# Reading a nanobody interface on superoxide dismutase

The target is a protein from Chloroflexota annotated as superoxide dismutase, possibly a single domain of it.

Target sequence: MKILVMPKPIEGVPREELLQHAAAEIQAVWELYAQGICREFYTRANEPGRVVLMFECASVEAAGEALATLPFAQLHLIDFDVIPLAPFTGLARLFQAPTGEPAGKTQ

The binder is a 116-residue nanobody, starting from: QLQLVESGGGLVQAGGSLRLSCTASGSVNTMGWFRQGPGKEREFVAVIRWSDGATYYVDSVKGRFTISRDNAKNTLYLQMNSLKSEDTAVYYCAAGEKPWSGGWYWGKGTRVTVSS

This is the structural model for those sequences.
């Protein structure tokens, strides 16, 4: 399952403070990549320093367990929005037979 | 609902020491201290993970402030040494029930005034 993971600010914890000490956090994110849990990582182009991660996990619970290994998450210096994604089933309409049953499609 | 009760604020001379306490009414994953100086936004001071005592401090208090906990009393402490006028603020106890989720519960705050 694809899971979109975005940092969620905690009041009173400025991102600049966290970024000054981000080395251990970045190392921990790299370990999640090496394990195949974090598949992609980005910085938001409209808000530099804001990270966006794409996870591949079995569930939101599994994503949460992975996030709990991150140093700032363990100290609750950062929260996350965790958004599970499903295939866009609307695309299946493009592959249906004109007169028949729905086509069995992935994508 | 998790409740936090702070104590230990007061007036102290620069170079002096003060100890803050905060008792939580229920289970916590992480506790910490934040502060709000006059005309400033609330800012991070220090946090401690309840399970193993791992800590993190803002750079401006490293070496002067020590965060600690007593698991048996469900109580958080902040030992503030070598106090400076810049440390004058309302100090807020904060607690997180779960890692990475749910934000913070806040205490009412206790005032610390450092006179020169």
């Amino acid at each position: 399952m694809k899971i979109l993971v975005m940092p969620k600010p905690i009041e009173g914890v400025p991102r600049e403070e966290l970024l000054q000490h981000a080395a251990a956090e970045i190392q921990a994110v790299w370990e999640l990549y090496a394990q195949g849990i974090c598949r992609e990582f980005y910085t938001r182009a409209n808000e530099p320093g804001r990270v966006v991660l794409m996870f591949e996990c079995a569930s939101v619970e599994a994503a949460g367990e992975a996030l709990a290994t991150l140093p700032f998450a363990q100290l609750h210096l950062i929260d996350f929005d965790v958004i599970p994604l499903a295939p866009f089933t609307g695309l299946a309409r493009l592959f249906q037979a004109p007169t028949g049953e729905p086509a069995g499609k992935t994508q | 609902q998790l409740q936090l009760v702070e104590s230990g604020g007061g007036l102290v001379q620069a170079g002096g020491s003060l100890r803050l306490s905060c008792t939580a009414s229920g289970s916590v994953n992480t506790m910490g201290w934040f502060r709000q100086g006059p005309g400033k936004e609330r800012e991070f001071v220090a946090v401690i993970r309840w399970s193993d005592g791992a800590t993190y401090y803002v750079d401006s208090v490293k070496g002067r402030f020590t965060i600690s906990r007593d698991n048996a009393k469900n109580t958080l402490y902040l030992q503030m040494n070598s106090l400076k006028s810049e440390d004058t603020a309302v100090y807020y106890c904060a607690a997180g029930e779960k890692p990475w989720s749910g934000g913070w519960y806040w205490g009412k705050g206790t005032r610390v005034t450092v006179s020169s």

The site spans the target's I10–P14 and H76–I78 loops, helical residues including H21, A68, Q74 and L75, and strand residues including D79 and F80. Numbering is sequential along each chain, not by an antibody scheme, and residues belong to the binder unless marked as the target's. All structures and binding outcomes here are computational estimates, and none has been measured.

Each mutant is built from and compared with the working design, the best so far.

## 1. R49L

Q: R49 hydrogen-bonds to target Q74 and rests against it. What does R49L do?

A: The mutant ranks far lower, with no reliable binding pose. Leucine's branched, nonpolar bulk may fit poorly here; the lost hydrogen bond need not be the cause.

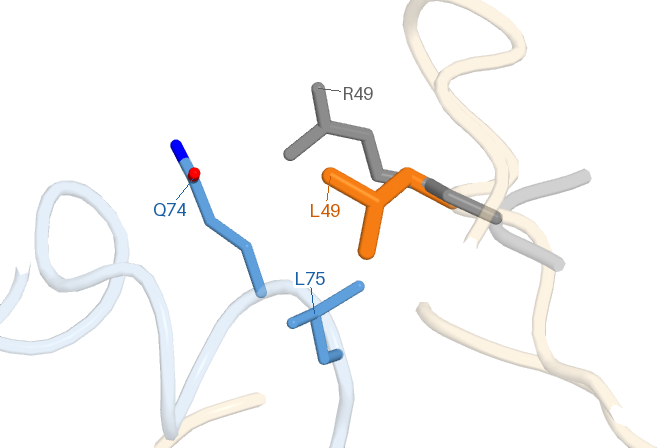
R49L beside target Q74 and L75, with the old side chain gray, the new one orange and target residues blue. The close-ups each come from a single predicted structure, whose polar contacts are dashed; only those that persist from model to model count as bonds in the text.

## 2. W100L+W104L

Q: W100 lies against target G64, L67, A68, F80 and V82, hydrogen-bonding to G64 and F80, while W104 touches target I10 and H76. How does W100L+W104L fare?

A: It is strongly disfavored by the calculation, and its placement is uncertain. Leucines probably cannot cover the same surface, though neither edit can be blamed individually.

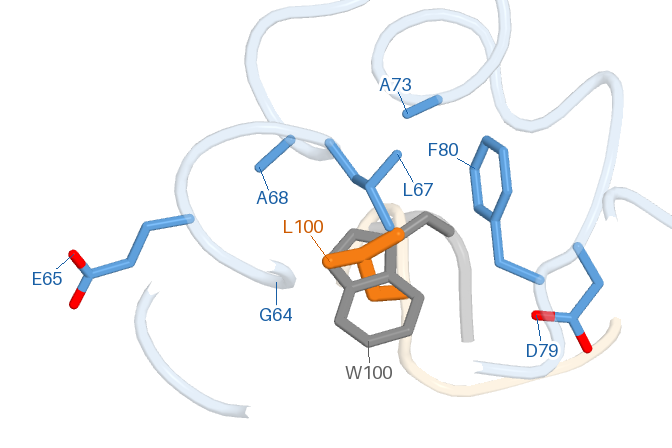
W100L near target G64, L67, A68 and F80.

## 3. S101F

Q: The backbone of S101 hydrogen-bonds to target D79. What follows from S101F?

A: The mutant is predicted to bind worse, and no clear pose emerges. A rigid, hydrophobic ring may be awkward beside the acidic target residue.

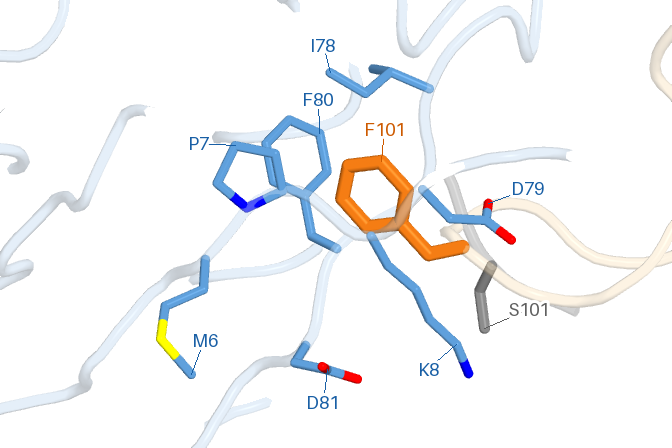
S101F laid onto the earlier pose, near target K8, I78 and D79.

## 4. G96T+G102A

Q: G96 grazes target H76, and G102 grazes target D79. How does G96T+G102A compare?

A: It ranks far lower, without a dependable model of the complex. One or both glycines may provide flexibility or clearance that the binding loop needs.

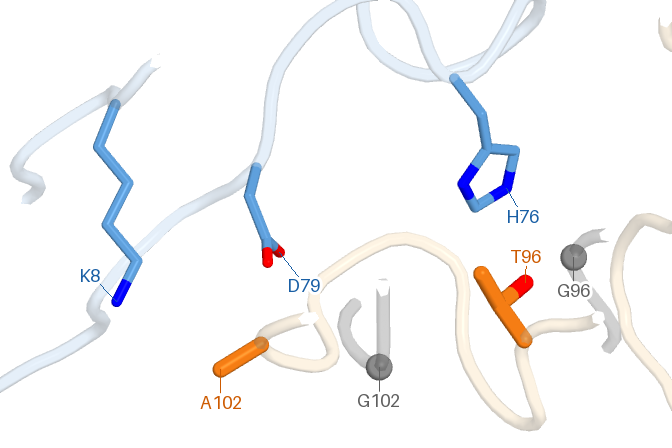
G96T+G102A with target K8, H76 and D79.

## 5. T30E

Q: T30 hydrogen-bonds to the backbone of target Q74 and nestles against target L75 and H76. What happens with T30E?

A: The edit is predicted to be very damaging, leaving the pose unresolved. Glutamate is longer, is charged and lacks threonine's hydroxyl donor, which probably spoils this close fit.

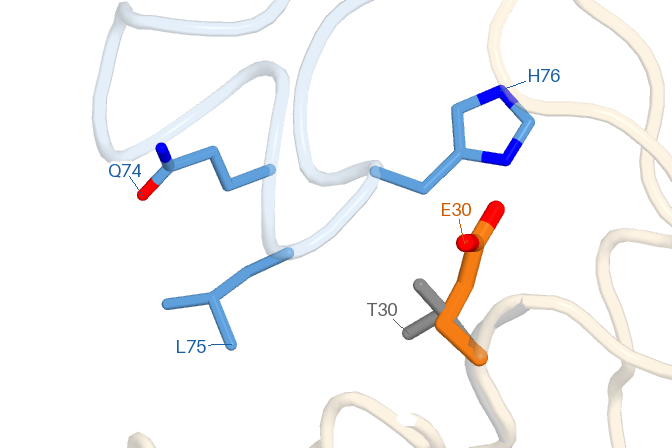
T30E laid onto the earlier pose, beside target Q74, L75 and H76.

## 6. R49S

Q: R49 still reaches target Q74. What is the effect of R49S?

A: This mutant is predicted to bind better and becomes the working design. S49 only brushes target L75, but N29 gains a hydrogen bond to the backbone of target Q74, P99 meets that same residue, and Y56 reaches target L18. Since leucine ranks so differently, a small polar side chain may be what lets its neighbors settle closer.

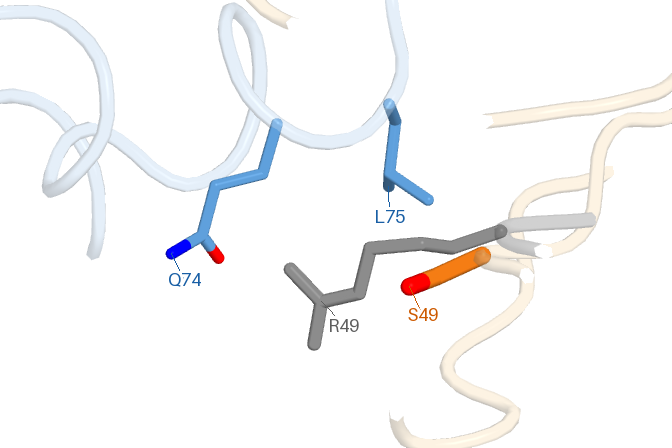
R49S beside target Q74 and L75.

## 7. A54T+S101K

Q: A54 lightly touches target L75, and S101 now skims target H76 and D79. Where does A54T+S101K rank?

A: It ranks higher, and both edits carry forward. Their contacts stay faint, while P99 leaves target Q74 and W100 loses its backbone bond to target F80. Attraction between lysine and target D79 is plausible, but the contacts do not explain the gain, and neither edit is isolated.

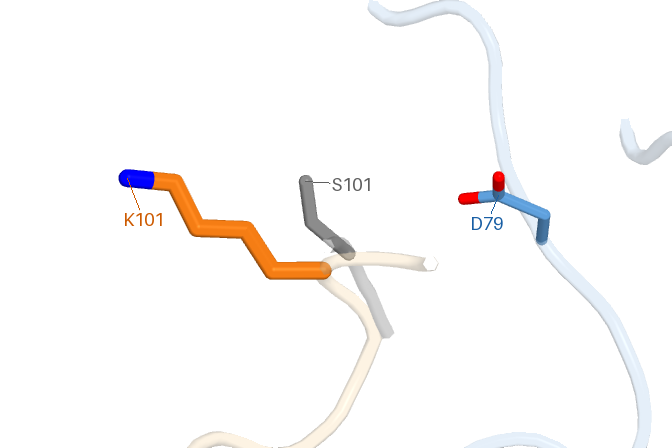
S101K beside target D79.

## 8. V47F

Q: V47 sits against target L75 and L77. What does V47F do at this hydrophobic patch?

A: The calculation strongly disfavors it and finds no convincing pose. Valine probably fills the available space, leaving too little for a ring.

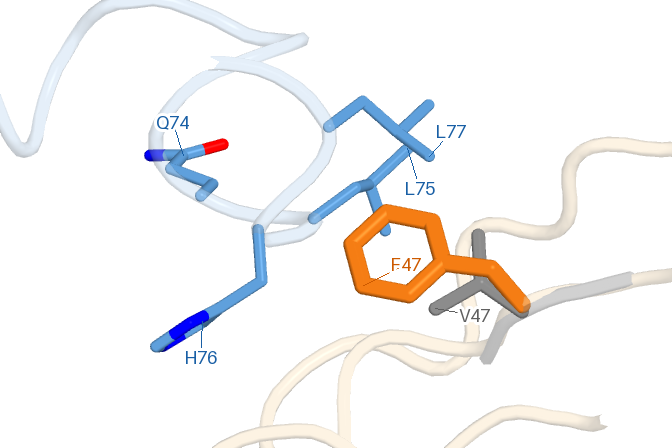
V47F laid onto the earlier pose, near target Q74 through L77.

## 9. T54I

Q: T54 makes only glancing contact with target L75. Does T54I change anything?

A: It is predicted to be tolerated, ranking about the same, so T54 stays. Isoleucine makes equally slight contact, suggesting a peripheral position.

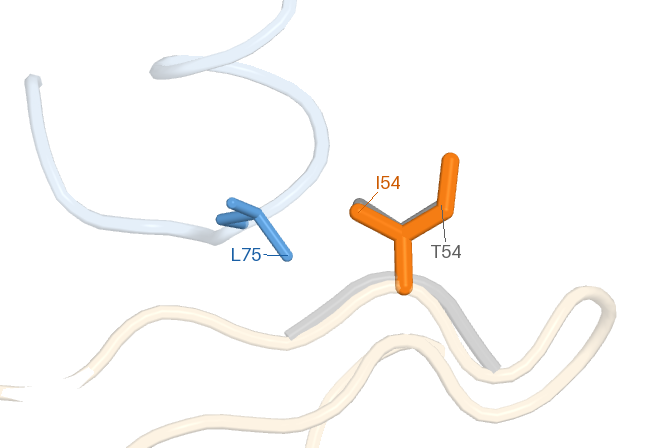
T54I beside target L75.

## 10. G103D

Q: G103 lies at the fringe of target H76 and D79. How does G103D fare?

A: It is favored by the calculation and joins the working design. D103 merely grazes target H76, but W100 gains packing against target A73 and backbone hydrogen bonds with target A73 and H76. The benefit may be indirect, through a change in loop shape.

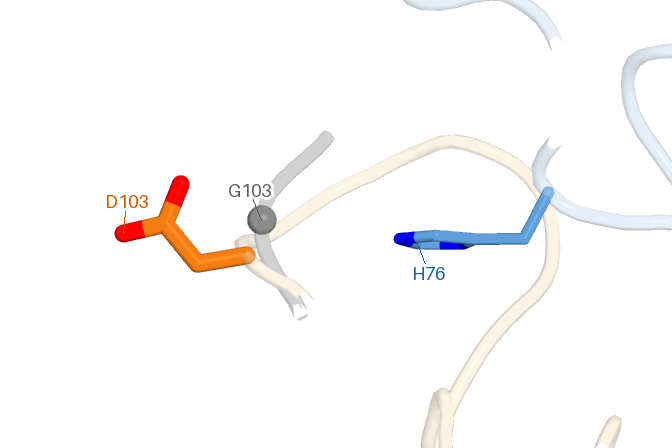
G103D beside target H76.

## 11. G102K

Q: The backbone of G102 now hydrogen-bonds to target H76. What comes of G102K?

A: Predicted binding is far worse, with no settled pose. As the earlier mutant containing G102A also suggests, this turn may have no room for a side chain.

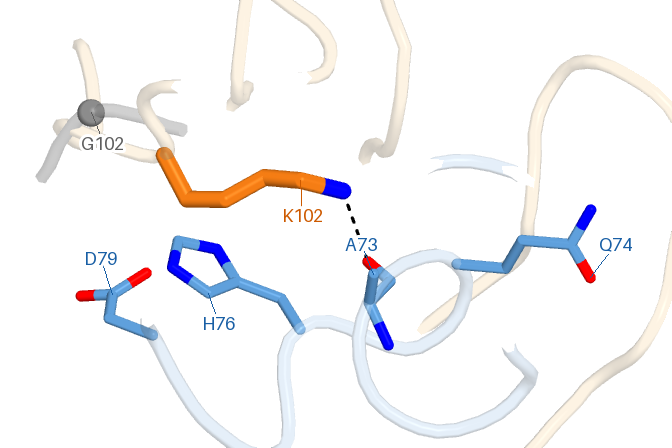
G102K near target A73, Q74, H76 and D79.

## 12. N29V

Q: N29 hydrogen-bonds to the backbone of target Q74. How does N29V compare?

A: It ranks far lower and cannot be placed reliably. Valine's side chain cannot form that bond, a likely reason for the drop.

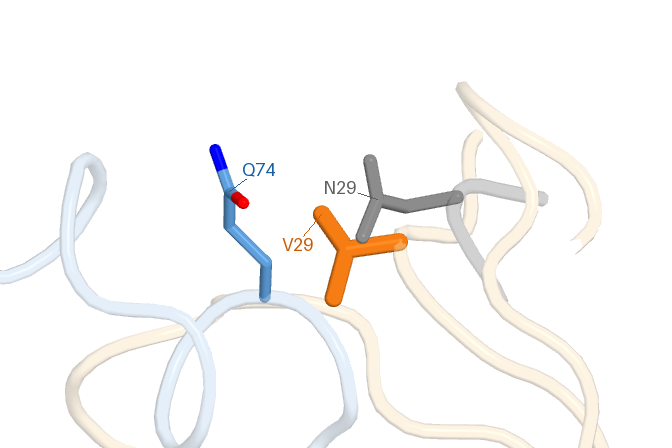
N29V beside target Q74.

## 13. I48Y+D103G

Q: I48 just reaches target L75, as D103 does target H76. What does I48Y+D103G do?

A: The pair ranks lower. Y48 has no consistent target contact, G103 still skims target H76, and packing is lost between F44 and target P14 and between D59 and target E17. A like-charge contact between E41 and target E11 also disappears. Undoing G103D probably contributes, though the tyrosine's share is unknown.

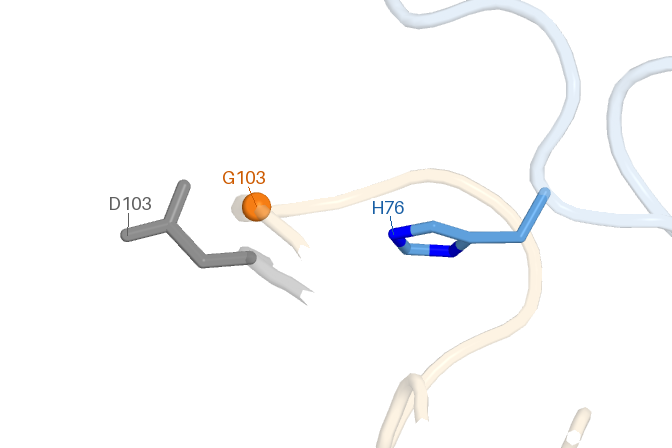
D103G beside target H76.

## 14. K98R

Q: K98 hydrogen-bonds through its backbone to target H76. Where does K98R land?

A: It ranks about level, and the working design keeps K98. Arginine preserves both the charge and the backbone bond, which may be why little changes.

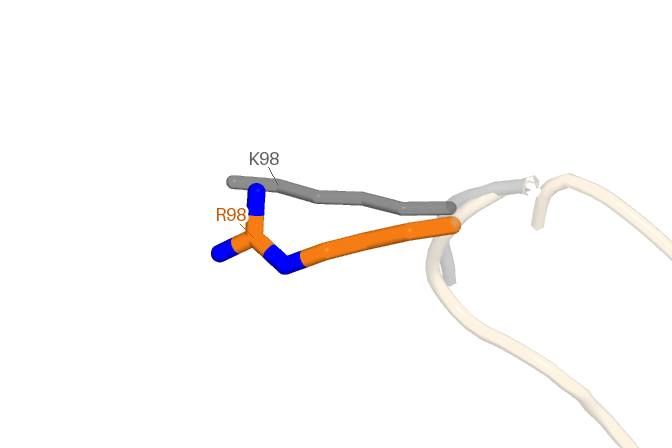
K98R, with no target residue close enough to be drawn.

## 15. Y56N+G102N

Q: Y56 lies across target L18, H21, F72 and L77, while G102 bonds to target H76. What happens with Y56N+G102N?

A: The pair is predicted to be very damaging, and no trustworthy pose results. Losing the aromatic surface, crowding the glycine turn, or both could be responsible.

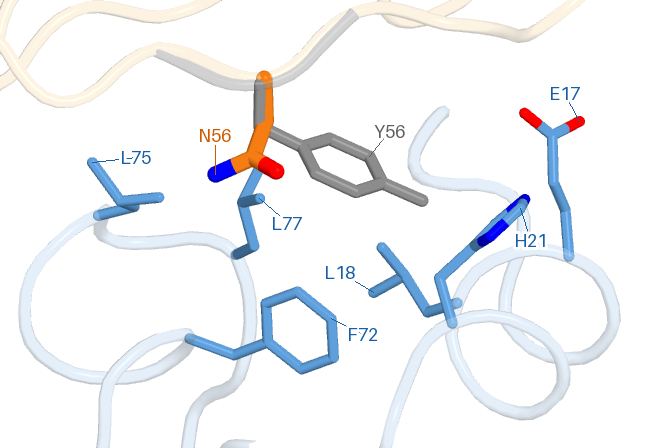
Y56N laid onto the earlier pose, near target L18, H21, F72 and L77.

## 16. W100S

Q: W100 contacts target G64, L67, A68, A73, H76, D79 and F80. What is the effect of W100S?

A: The mutant is predicted to bind far worse and has no well-defined pose. Serine probably cannot replace the broad indole ring or its hydrogen bond to the backbone of target G64.

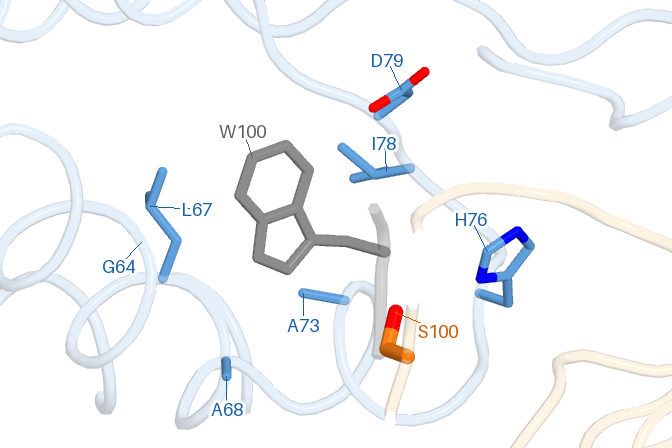
W100S laid onto the earlier pose, near target G64, L67, A68 and A73.

## What this target wants from a binder

The best design of the series carries R49S+A54T+S101K+G103D. It ranks far higher than the start, with a moderately confident predicted interface.

Final sequence: QLQLVESGGGLVQAGGSLRLSCTASGSVNTMGWFRQGPGKEREFVAVISWSDGTTYYVDSVKGRFTISRDNAKNTLYLQMNSLKSEDTAVYYCAAGEKPWKGDWYWGKGTRVTVSS

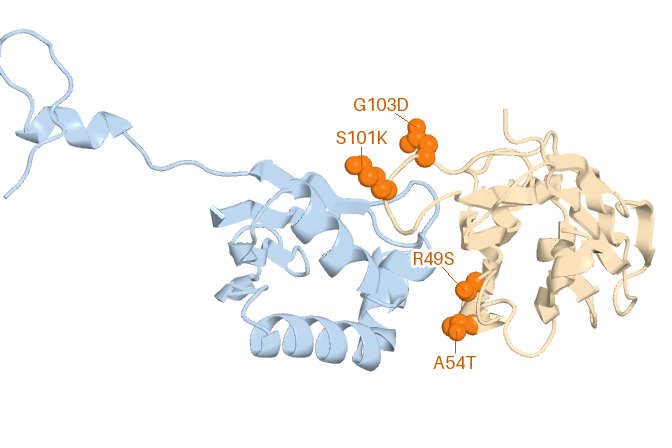
The final complex, with the target pale blue, the binder pale orange and side chains that differ from the start as orange spheres.

The predictions favor tryptophan at binder position 100, spanning the target's helix and strand, and short hydrogen-bond donors, N29 and T30, facing the backbone of target Q74. Compact, hydrophobic V47 suits target L75 and L77. Aromatic Y56 covers target L18, H21 and F72, though it is edited only in a pair, while the unedited F34 and F44 cover target G12 and V13.

Around these contacts, the predictions favor a small serine at 49, glycine at 102 and aspartate at 103, with T54 and K101 supported only jointly. Isoleucine at 54 and arginine at 98 are tolerated. The calculation argues against leucine at 49, phenylalanine at 47 or 101, removing the donors at 29 or 30, and shrinking W100.